Nanobody recognition of an antibiotic biosynthesis monooxygenase

The surface that this nanobody covers on its target, an antibiotic biosynthesis monooxygenase from Actinomycetota, is part helix and part strand. The helical part offers aromatic and aliphatic side chains, while the neighbouring strand is rich in glycine and alanine, small residues that leave the backbone accessible.

The target sequence is: MAKRVMIATMKANPGQRDELLAQFGDMFAVANAEAGTEVYTLVAGDDPDTVYMIEQYADQAAMDAHMGSESLAALYPKIGPFMADGGAVMGSVHQQLG

The starting nanobody is: EVQLLESGGGEVQPGGSLRLSCAASGFTVSTADMSWYRQAPGKQREWVSIIKYFGKTKYAESVKGRFTISRDNAKNTLYLQMSSLRAEDTAVYYCARHEMKKDSDYSESDVDYWGQGTLVTVKP

Predicted structure:
Amino acid sequence: MAKRVMIATMKANPGQRDELLAQFGDMFAVANAEAGTEVYTLVAGDDPDTVYMIEQYADQAAMDAHMGSESLAALYPKIGPFMADGGAVMGSVHQQLG
Amino acid sequence: EVQLLESGGGEVQPGGSLRLSCAASGFTVSTADMSWYRQAPGKQREWVSIIKYFGKTKYAESVKGRFTISRDNAKNTLYLQMSSLRAEDTAVYYCARHEMKKDSDYSESDVDYWGQGTLVTVKP
Repeated sequence: MAKRVMIATMKANPGQRDELLAQFGDMFAVANAEAGTEVYTLVAGDDPDTVYMIEQYADQAAMDAHMGSESLAALYPKIGPFMADGGAVMGSVHQQLG
Repeated sequence: EVQLLESGGGEVQPGGSLRLSCAASGFTVSTADMSWYRQAPGKQREWVSIIKYFGKTKYAESVKGRFTISRDNAKNTLYLQMSSLRAEDTAVYYCARHEMKKDSDYSESDVDYWGQGTLVTVKP
């Protein structure tokens, strides 16, 4: 089973990136406890409005479980007020250090 | 087995209101980018409104202040509340799901699933 990766790009409203970043604490607690979530890295981009989330899952089922979770659905109303735009790309791990 | 089923179309007088519904199955509407398009007779289909997965909404200039896009997560349904309707709003209205894409131009190229459409007729 191939490991699955999601890279989410979020653009904060001007001047609200710190507020956007502050919303992820509960989601990190959940992700840290999820056995199938292997990487969950919140990145403050070099562009002052940009945030990335880098996610890796053990397989497609783990990714689907995270994407359909109540915790993720609860996150979206918390981050939405601070976001101007957002999207995601997905793929499978081809090669990885470690 | 993604399916989108529009309803709520009909005839209305100028200045009137209608609410369109799009019942979704095969995915969770609140985790997707969802939009409405419309096609008037003899015209190209045009974008009307979008609600992004994170809740932000945007509207075509021609409908701003008159149309409101929303969703109901419990019913897995997308809505378009239309008010102050005009003759130029007469069209078949389509529900659409987009690939999740930053900097979208709202072109049809990002749509991965379409509904079959519901007709709205605003009388002259």

All structures and binding effects described here are computational predictions, and none has been measured. Residues are numbered sequentially along each chain, without an antibody numbering scheme.

At the outset, the binder's CDR1 loop rests Thr31 against target Tyr76. CDR2 presents Lys52, Tyr53, Phe54 and Lys56 to the stretch from target Tyr76 to Gly86, and CDR3 meets the strands through Lys102 and Asp103. Every substitution is in the binder, and each mutant is built from and compared with the working design, the best one up to that point.

1. Tyr53Phe removes the hydroxyl from a CDR2 ring that lies against target Tyr76 and Gly86. The result is a predicted loss of binding. The mutant cannot be placed reliably on the target, which suggests that the hydroxyl matters, although no hydrogen bond from it is evident in the starting model.

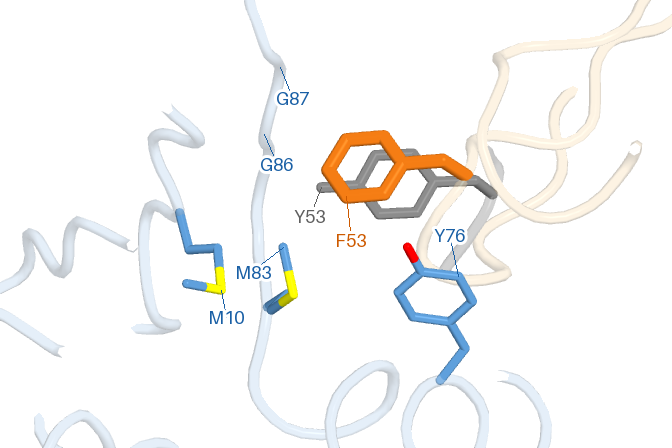
Tyr53Phe is shown with the old side chain in gray, the new one in orange, and target residues including Tyr76 and Gly86 in blue. Only one of the repeated predictions is pictured each time, with dashes for its possible hydrogen bonds; the text follows the consensus of the predictions, so the two can differ.

2. Phe54Ile puts a branched aliphatic group in place of the next CDR2 ring, which contacts target Gly80 and the run from Met83 to Gly86. Binding is predicted to diminish sharply, and no dependable arrangement of the complex emerges. A flat ring probably fits this backbone-rich surface in a way that isoleucine cannot.

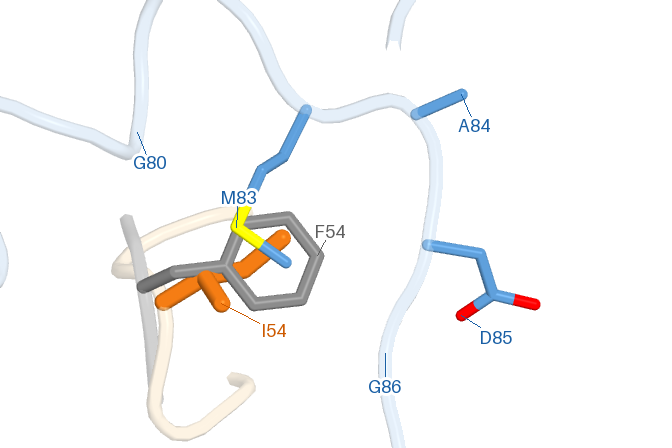
Phe54Ile appears beside target Gly80, Met83, Ala84, Asp85 and Gly86.

3. Tyr53Met exchanges the ring that meets target Tyr76 and Gly86 for a flexible thioether chain. This is predicted to diminish binding, and the new contacts are uncertain. Since neither phenylalanine nor methionine stands in for tyrosine, hydrophobicity alone seems insufficient here.

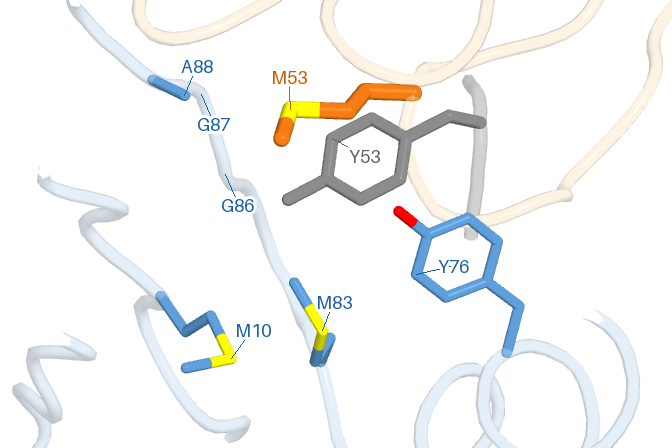
Tyr53Met is drawn with target Met10, Tyr76, Met83 and Gly86.

4. Lys102Arg keeps the positive charge of a CDR3 residue resting on target Thr9 and Gly86. Predicted binding is essentially unchanged, so lysine stays. Arginine also touches target Asp85, binder Thr31 reaches target Ala73, and binder Met100 forms a backbone hydrogen bond with target Ala88. These additions may be offset at binder Lys52, which loses its salt bridge to target Asp85 and its hydrogen bond to the Gly86 backbone.

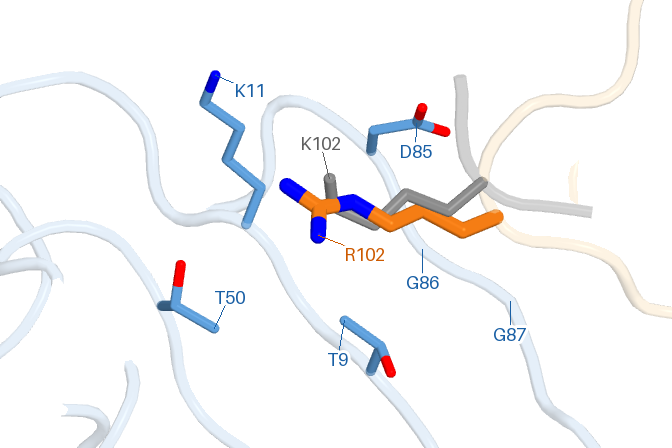
Lys102Arg is shown near target Thr9, Lys11, Asp85 and Gly86.

5. Met100Asp introduces a short acidic side chain where CDR3 only grazes target Gly87 and Ala88. A predicted loss follows, with no well-defined binding geometry. One plausible cause is the cost of stripping water from a carboxylate beside a largely nonpolar patch.

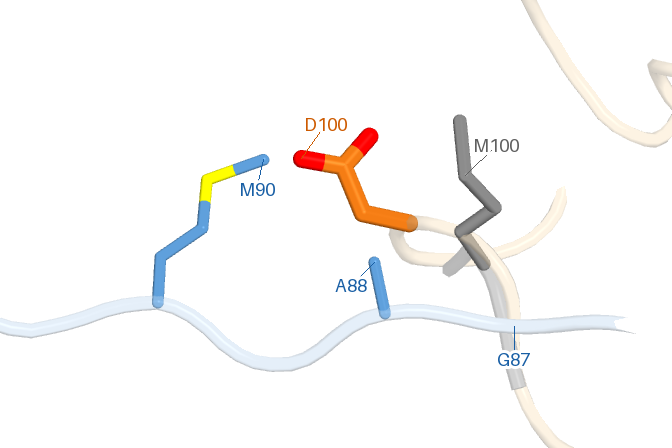
Met100Asp is overlaid on the working design's pose, beside target Gly87, Ala88 and Met90.

6. Phe54Met replaces the ring covering target Gly80 and Met83 to Gly86 with a pliable nonpolar chain. The predicted loss is large, and the binder's position becomes uncertain. Methionine adapts its shape more readily than isoleucine, so their shared result points to a need for the ring itself.

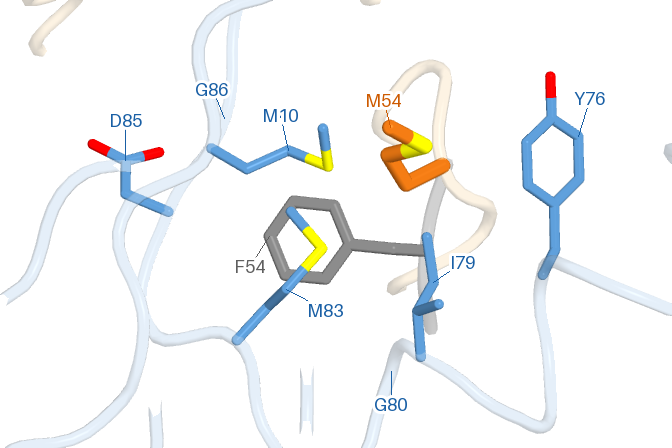
Phe54Met appears among target Tyr76, Ile79, Gly80, Met83 and Asp85.

7. Ser30Pro alters a CDR1 residue in glancing contact with target Tyr76. The substitution is predicted to diminish binding. No trustworthy contacts are available to explain this, though proline restricts the backbone and removes an amide hydrogen, either of which could disturb the loop.

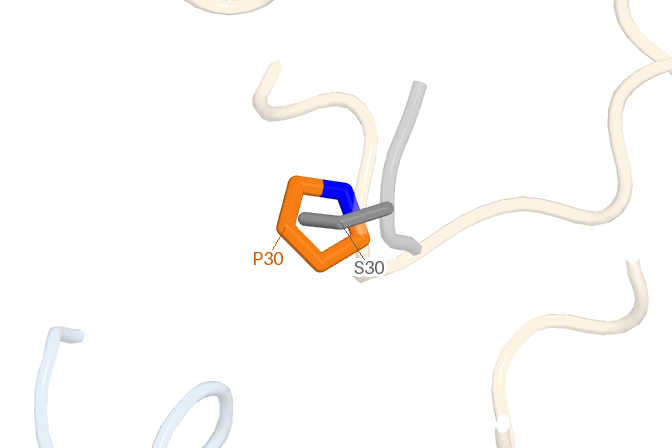
Ser30Pro is shown with no target residue near enough to draw.

8. Phe54Arg brings a positive charge to the ring's place against target Gly80 and Met83 to Gly86, a stretch that includes the acidic Asp85. A large predicted loss results, and the complex has no reliable geometry. Any attraction to the aspartate apparently fails to repay the loss of aromatic packing.

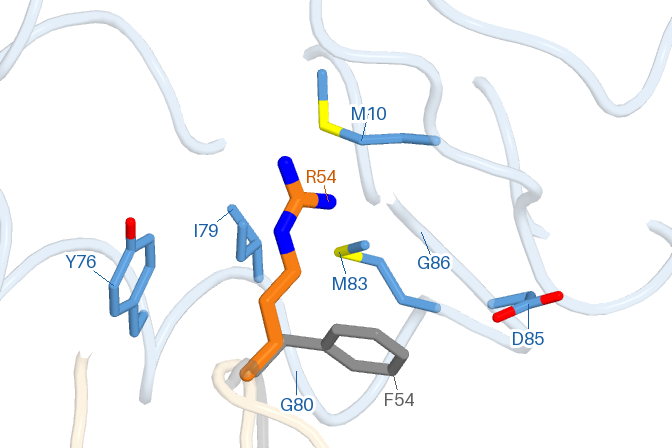
Phe54Arg is superimposed on the working design's pose, with target Ile79, Gly80, Met83 and Asp85.

9. Phe54Ser leaves a small polar group where the ring meets target Gly80 and Met83 to Gly86. It is predicted to diminish binding greatly. The mutant finds no convincing seat on the target, presumably because serine covers little of the vacated surface. The starting sequence remains the working design.

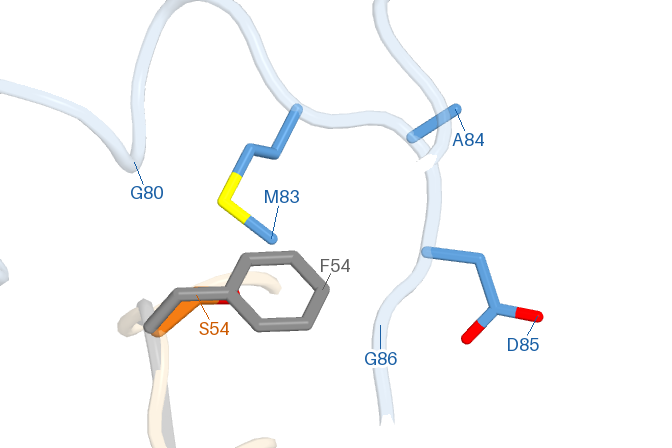
Phe54Ser is laid onto the working design's pose, next to target Gly80 and Met83 to Gly86.

10. Phe54Tyr adds a hydroxyl to the same ring over target Gly80 and Met83 to Gly86. This is predicted to boost binding, and the mutant becomes the working design. Tyrosine retains target Gly80, Met83 and Asp85 and reaches Ile79, giving up Ala84 and Gly86. Binder Thr31 gains contact with target Leu72 and a hydrogen bond to the Met67 backbone, while binder Met100 pairs its backbone with target Ala88. Binder Lys52 loses its salt bridge. The likely benefit is a better seating of all the loops, with aromatic packing preserved.

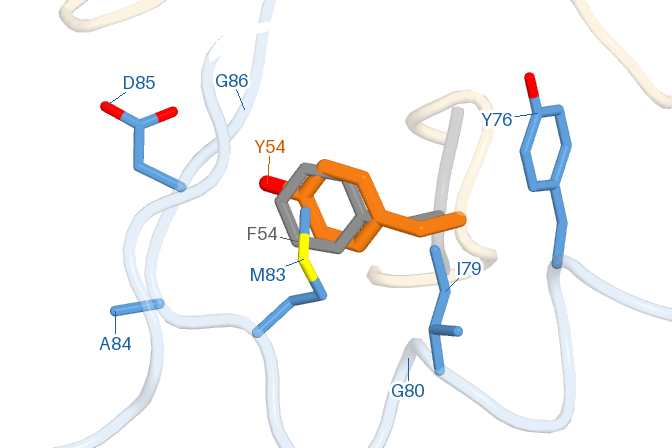
Phe54Tyr is drawn with target Ile79, Gly80, Met83 and Asp85.

11. Ser30Phe + Tyr54Phe enlarges the residue that brushes target Tyr76 and removes the hydroxyl from the ring against target Ile79, Gly80, Met83 and Asp85. The pair gives a large predicted loss and leaves the interface unresolved. Reversing the preceding gain probably explains part of this, and bulk at position 30 may add to it.

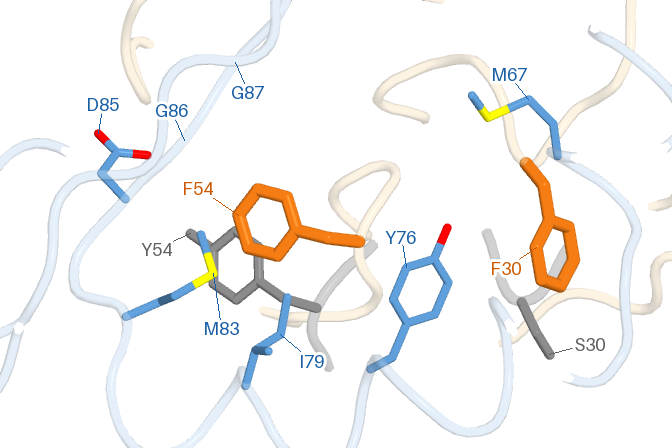
Ser30Phe + Tyr54Phe is shown with target Met67, Tyr76, Ile79 and Met83.

12. Lys102Leu substitutes a branched hydrocarbon for the lysine, which now touches target Thr9, Asp85 and Gly86. The outcome is a predicted gain, and leucine is carried forward. It keeps those contacts, and both it and binder Met100 settle against target Gly87. Given the neutral result with arginine, this site appears to reward compact nonpolar packing more than positive charge, despite the nearby aspartate.

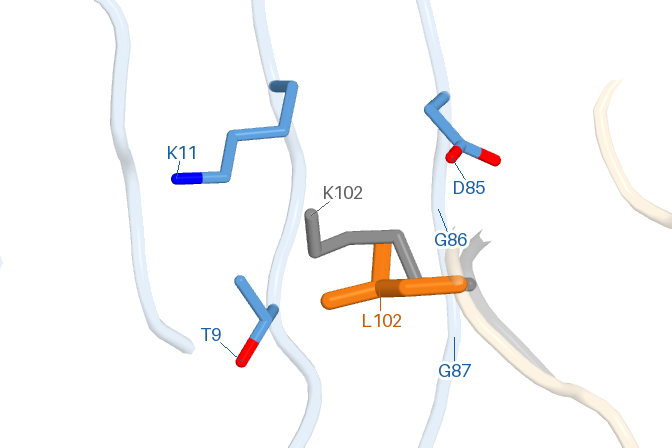
Lys102Leu appears beside target Thr9, Asp85, Gly86 and Gly87.

13. Asp105Thr removes a negative charge from a CDR3 position with no persistent target contact. Predicted binding holds level, and the substitution is not kept. Threonine also stays clear of the target, which probably accounts for the indifference.

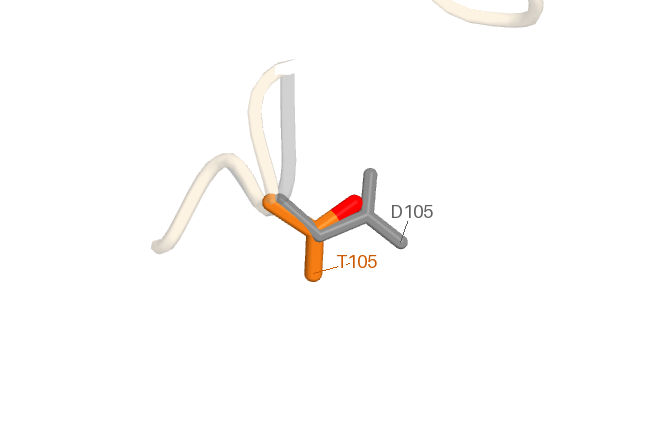
Asp105Thr is shown without target residues, none being within drawing range.

14. Met100Arg + Asp103Gly changes CDR3 in two places. Binder Met100 lies on target Gly87 and shares a backbone hydrogen bond with Ala88; binder Asp103 bonds through its backbone to target Asp85, bringing like charges close. There is no appreciable predicted change, and the working design stands. Both hydrogen bonds survive, arginine adds packing against target Ala88, and the charge conflict disappears, but binder Lys52 loses its bond to target Gly86. Gains and costs, perhaps including glycine's flexibility, may cancel.

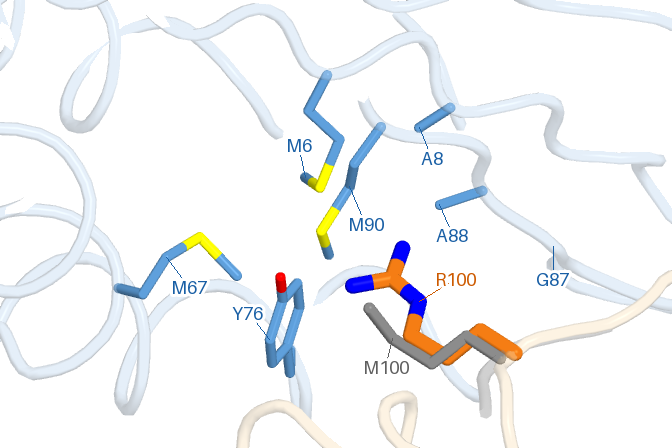
The Met100Arg substitution is drawn with target Met6, Tyr76, Gly87 and Ala88.

15. Ser30Ala + Glu99Arg trims the hydroxyl from the serine skimming target Tyr76 and reverses the charge of a CDR3 residue that has no lasting target contact. Together they are predicted to boost binding, and both enter the working design. Ala30 lightly touches target Ala73 and Tyr76, while Arg99 makes no steady contact. These small differences do not explain the gain, and neither substitution can be credited alone.

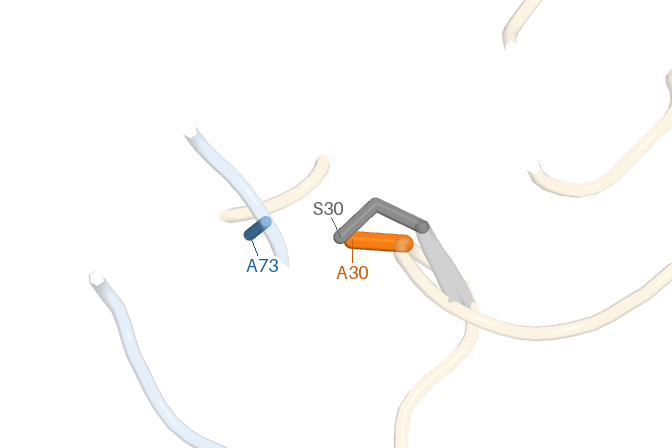
The Ser30Ala substitution is shown next to target Ala73.

16. Asp103Tyr places a neutral ring on the residue whose backbone bonds to target Asp85 and whose charge lies close to it. The prediction is about the same as before, so aspartate remains. Tyrosine preserves the bond and leans on target Lys11 and Asp85, but binder Leu102 loses contact with target Gly87, possibly an even trade.

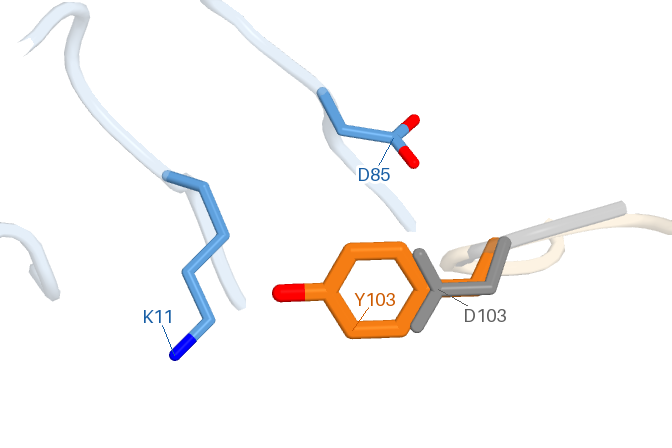
Asp103Tyr appears with target Lys11 and Asp85.

17. Met100Arg, now on its own, replaces a methionine that rests on target Gly87 and Ala88 and pairs with the Ala88 backbone. A predicted gain results, and arginine is adopted. It maintains those interactions, extends to target Met6 and Tyr76, and hydrogen-bonds to that tyrosine. Its long chain and polar tip seem to outweigh the loss of binder Thr31's packing against target Met67 and binder Lys52's bond to target Gly86. Mutant 14 lacks these added arginine contacts, so the benefit may depend on the residues at binder positions 30, 99 or 103.

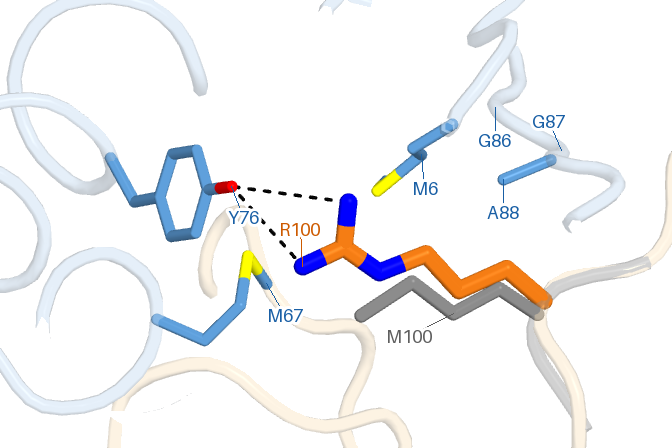
Met100Arg is shown among target Met6, Met67, Tyr76, Gly87 and Ala88.

18. Asp103Lys reverses the charge beside target Asp85, to which the old residue is hydrogen-bonded through its backbone. Predicted binding scarcely moves, and the working design is retained. Lysine keeps the backbone bond but forms no salt bridge, suggesting that this position contributes chiefly through its main chain.

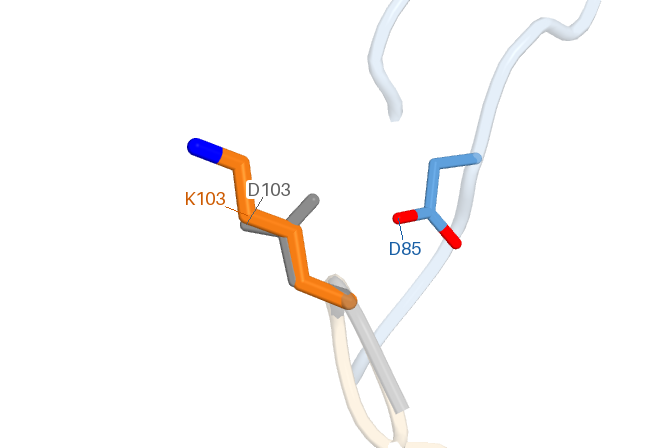
Asp103Lys is drawn beside target Asp85.

The best design overall is mutant 17, which carries Ser30Ala + Phe54Tyr + Glu99Arg + Met100Arg + Lys102Leu. It shows a large predicted gain over the starting nanobody, and its interface is modelled with confidence.

Its sequence is: EVQLLESGGGEVQPGGSLRLSCAASGFTVATADMSWYRQAPGKQREWVSIIKYYGKTKYAESVKGRFTISRDNAKNTLYLQMSSLRAEDTAVYYCARHRRKLDSDYSESDVDYWGQGTLVTVKP

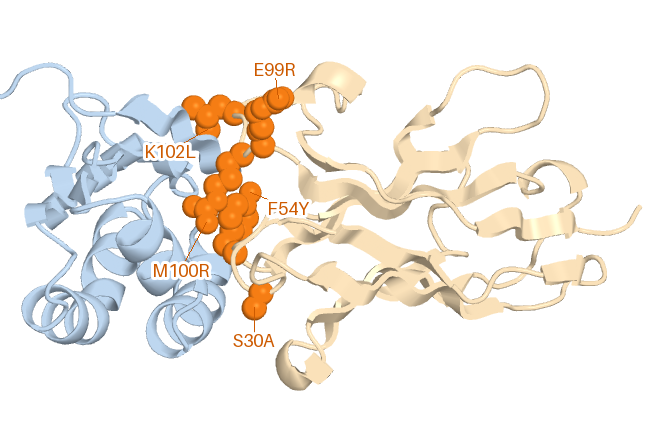
The whole final complex is shown with the target in pale blue, the binder in pale orange, and the side chains that differ from the start as orange spheres.

Against this target, the predictions favor adjacent tyrosines in CDR2: Tyr53 against target Tyr76 and Gly86, and Tyr54 against target Ile79, Gly80, Met83 and Asp85. In CDR3 they favor leucine at 102, lying over target Thr9 and the strand glycines, and, in the final sequence context, arginine at 100, linking target Ala88 to Tyr76. Hydrogen bonds to the target backbone accompany this packing, from binder Thr31 to Met67, binder Lys56 to Met83 and binder Arg100 to Ala88. Alanine at binder position 30 and arginine at 99 are supported only as a pair.

The predictions argue most strongly against a nonaromatic residue at binder position 54. They also disfavor phenylalanine or methionine at 53, aspartate at 100, and proline or possibly a bulky ring at 30. Positions 103 and 105 tolerate the replacements tried without benefit, and placing positive charge near target Asp85 brings no evident advantage. What the predictions favor on this surface is close aromatic and aliphatic packing, supported by hydrogen bonds to its accessible backbone.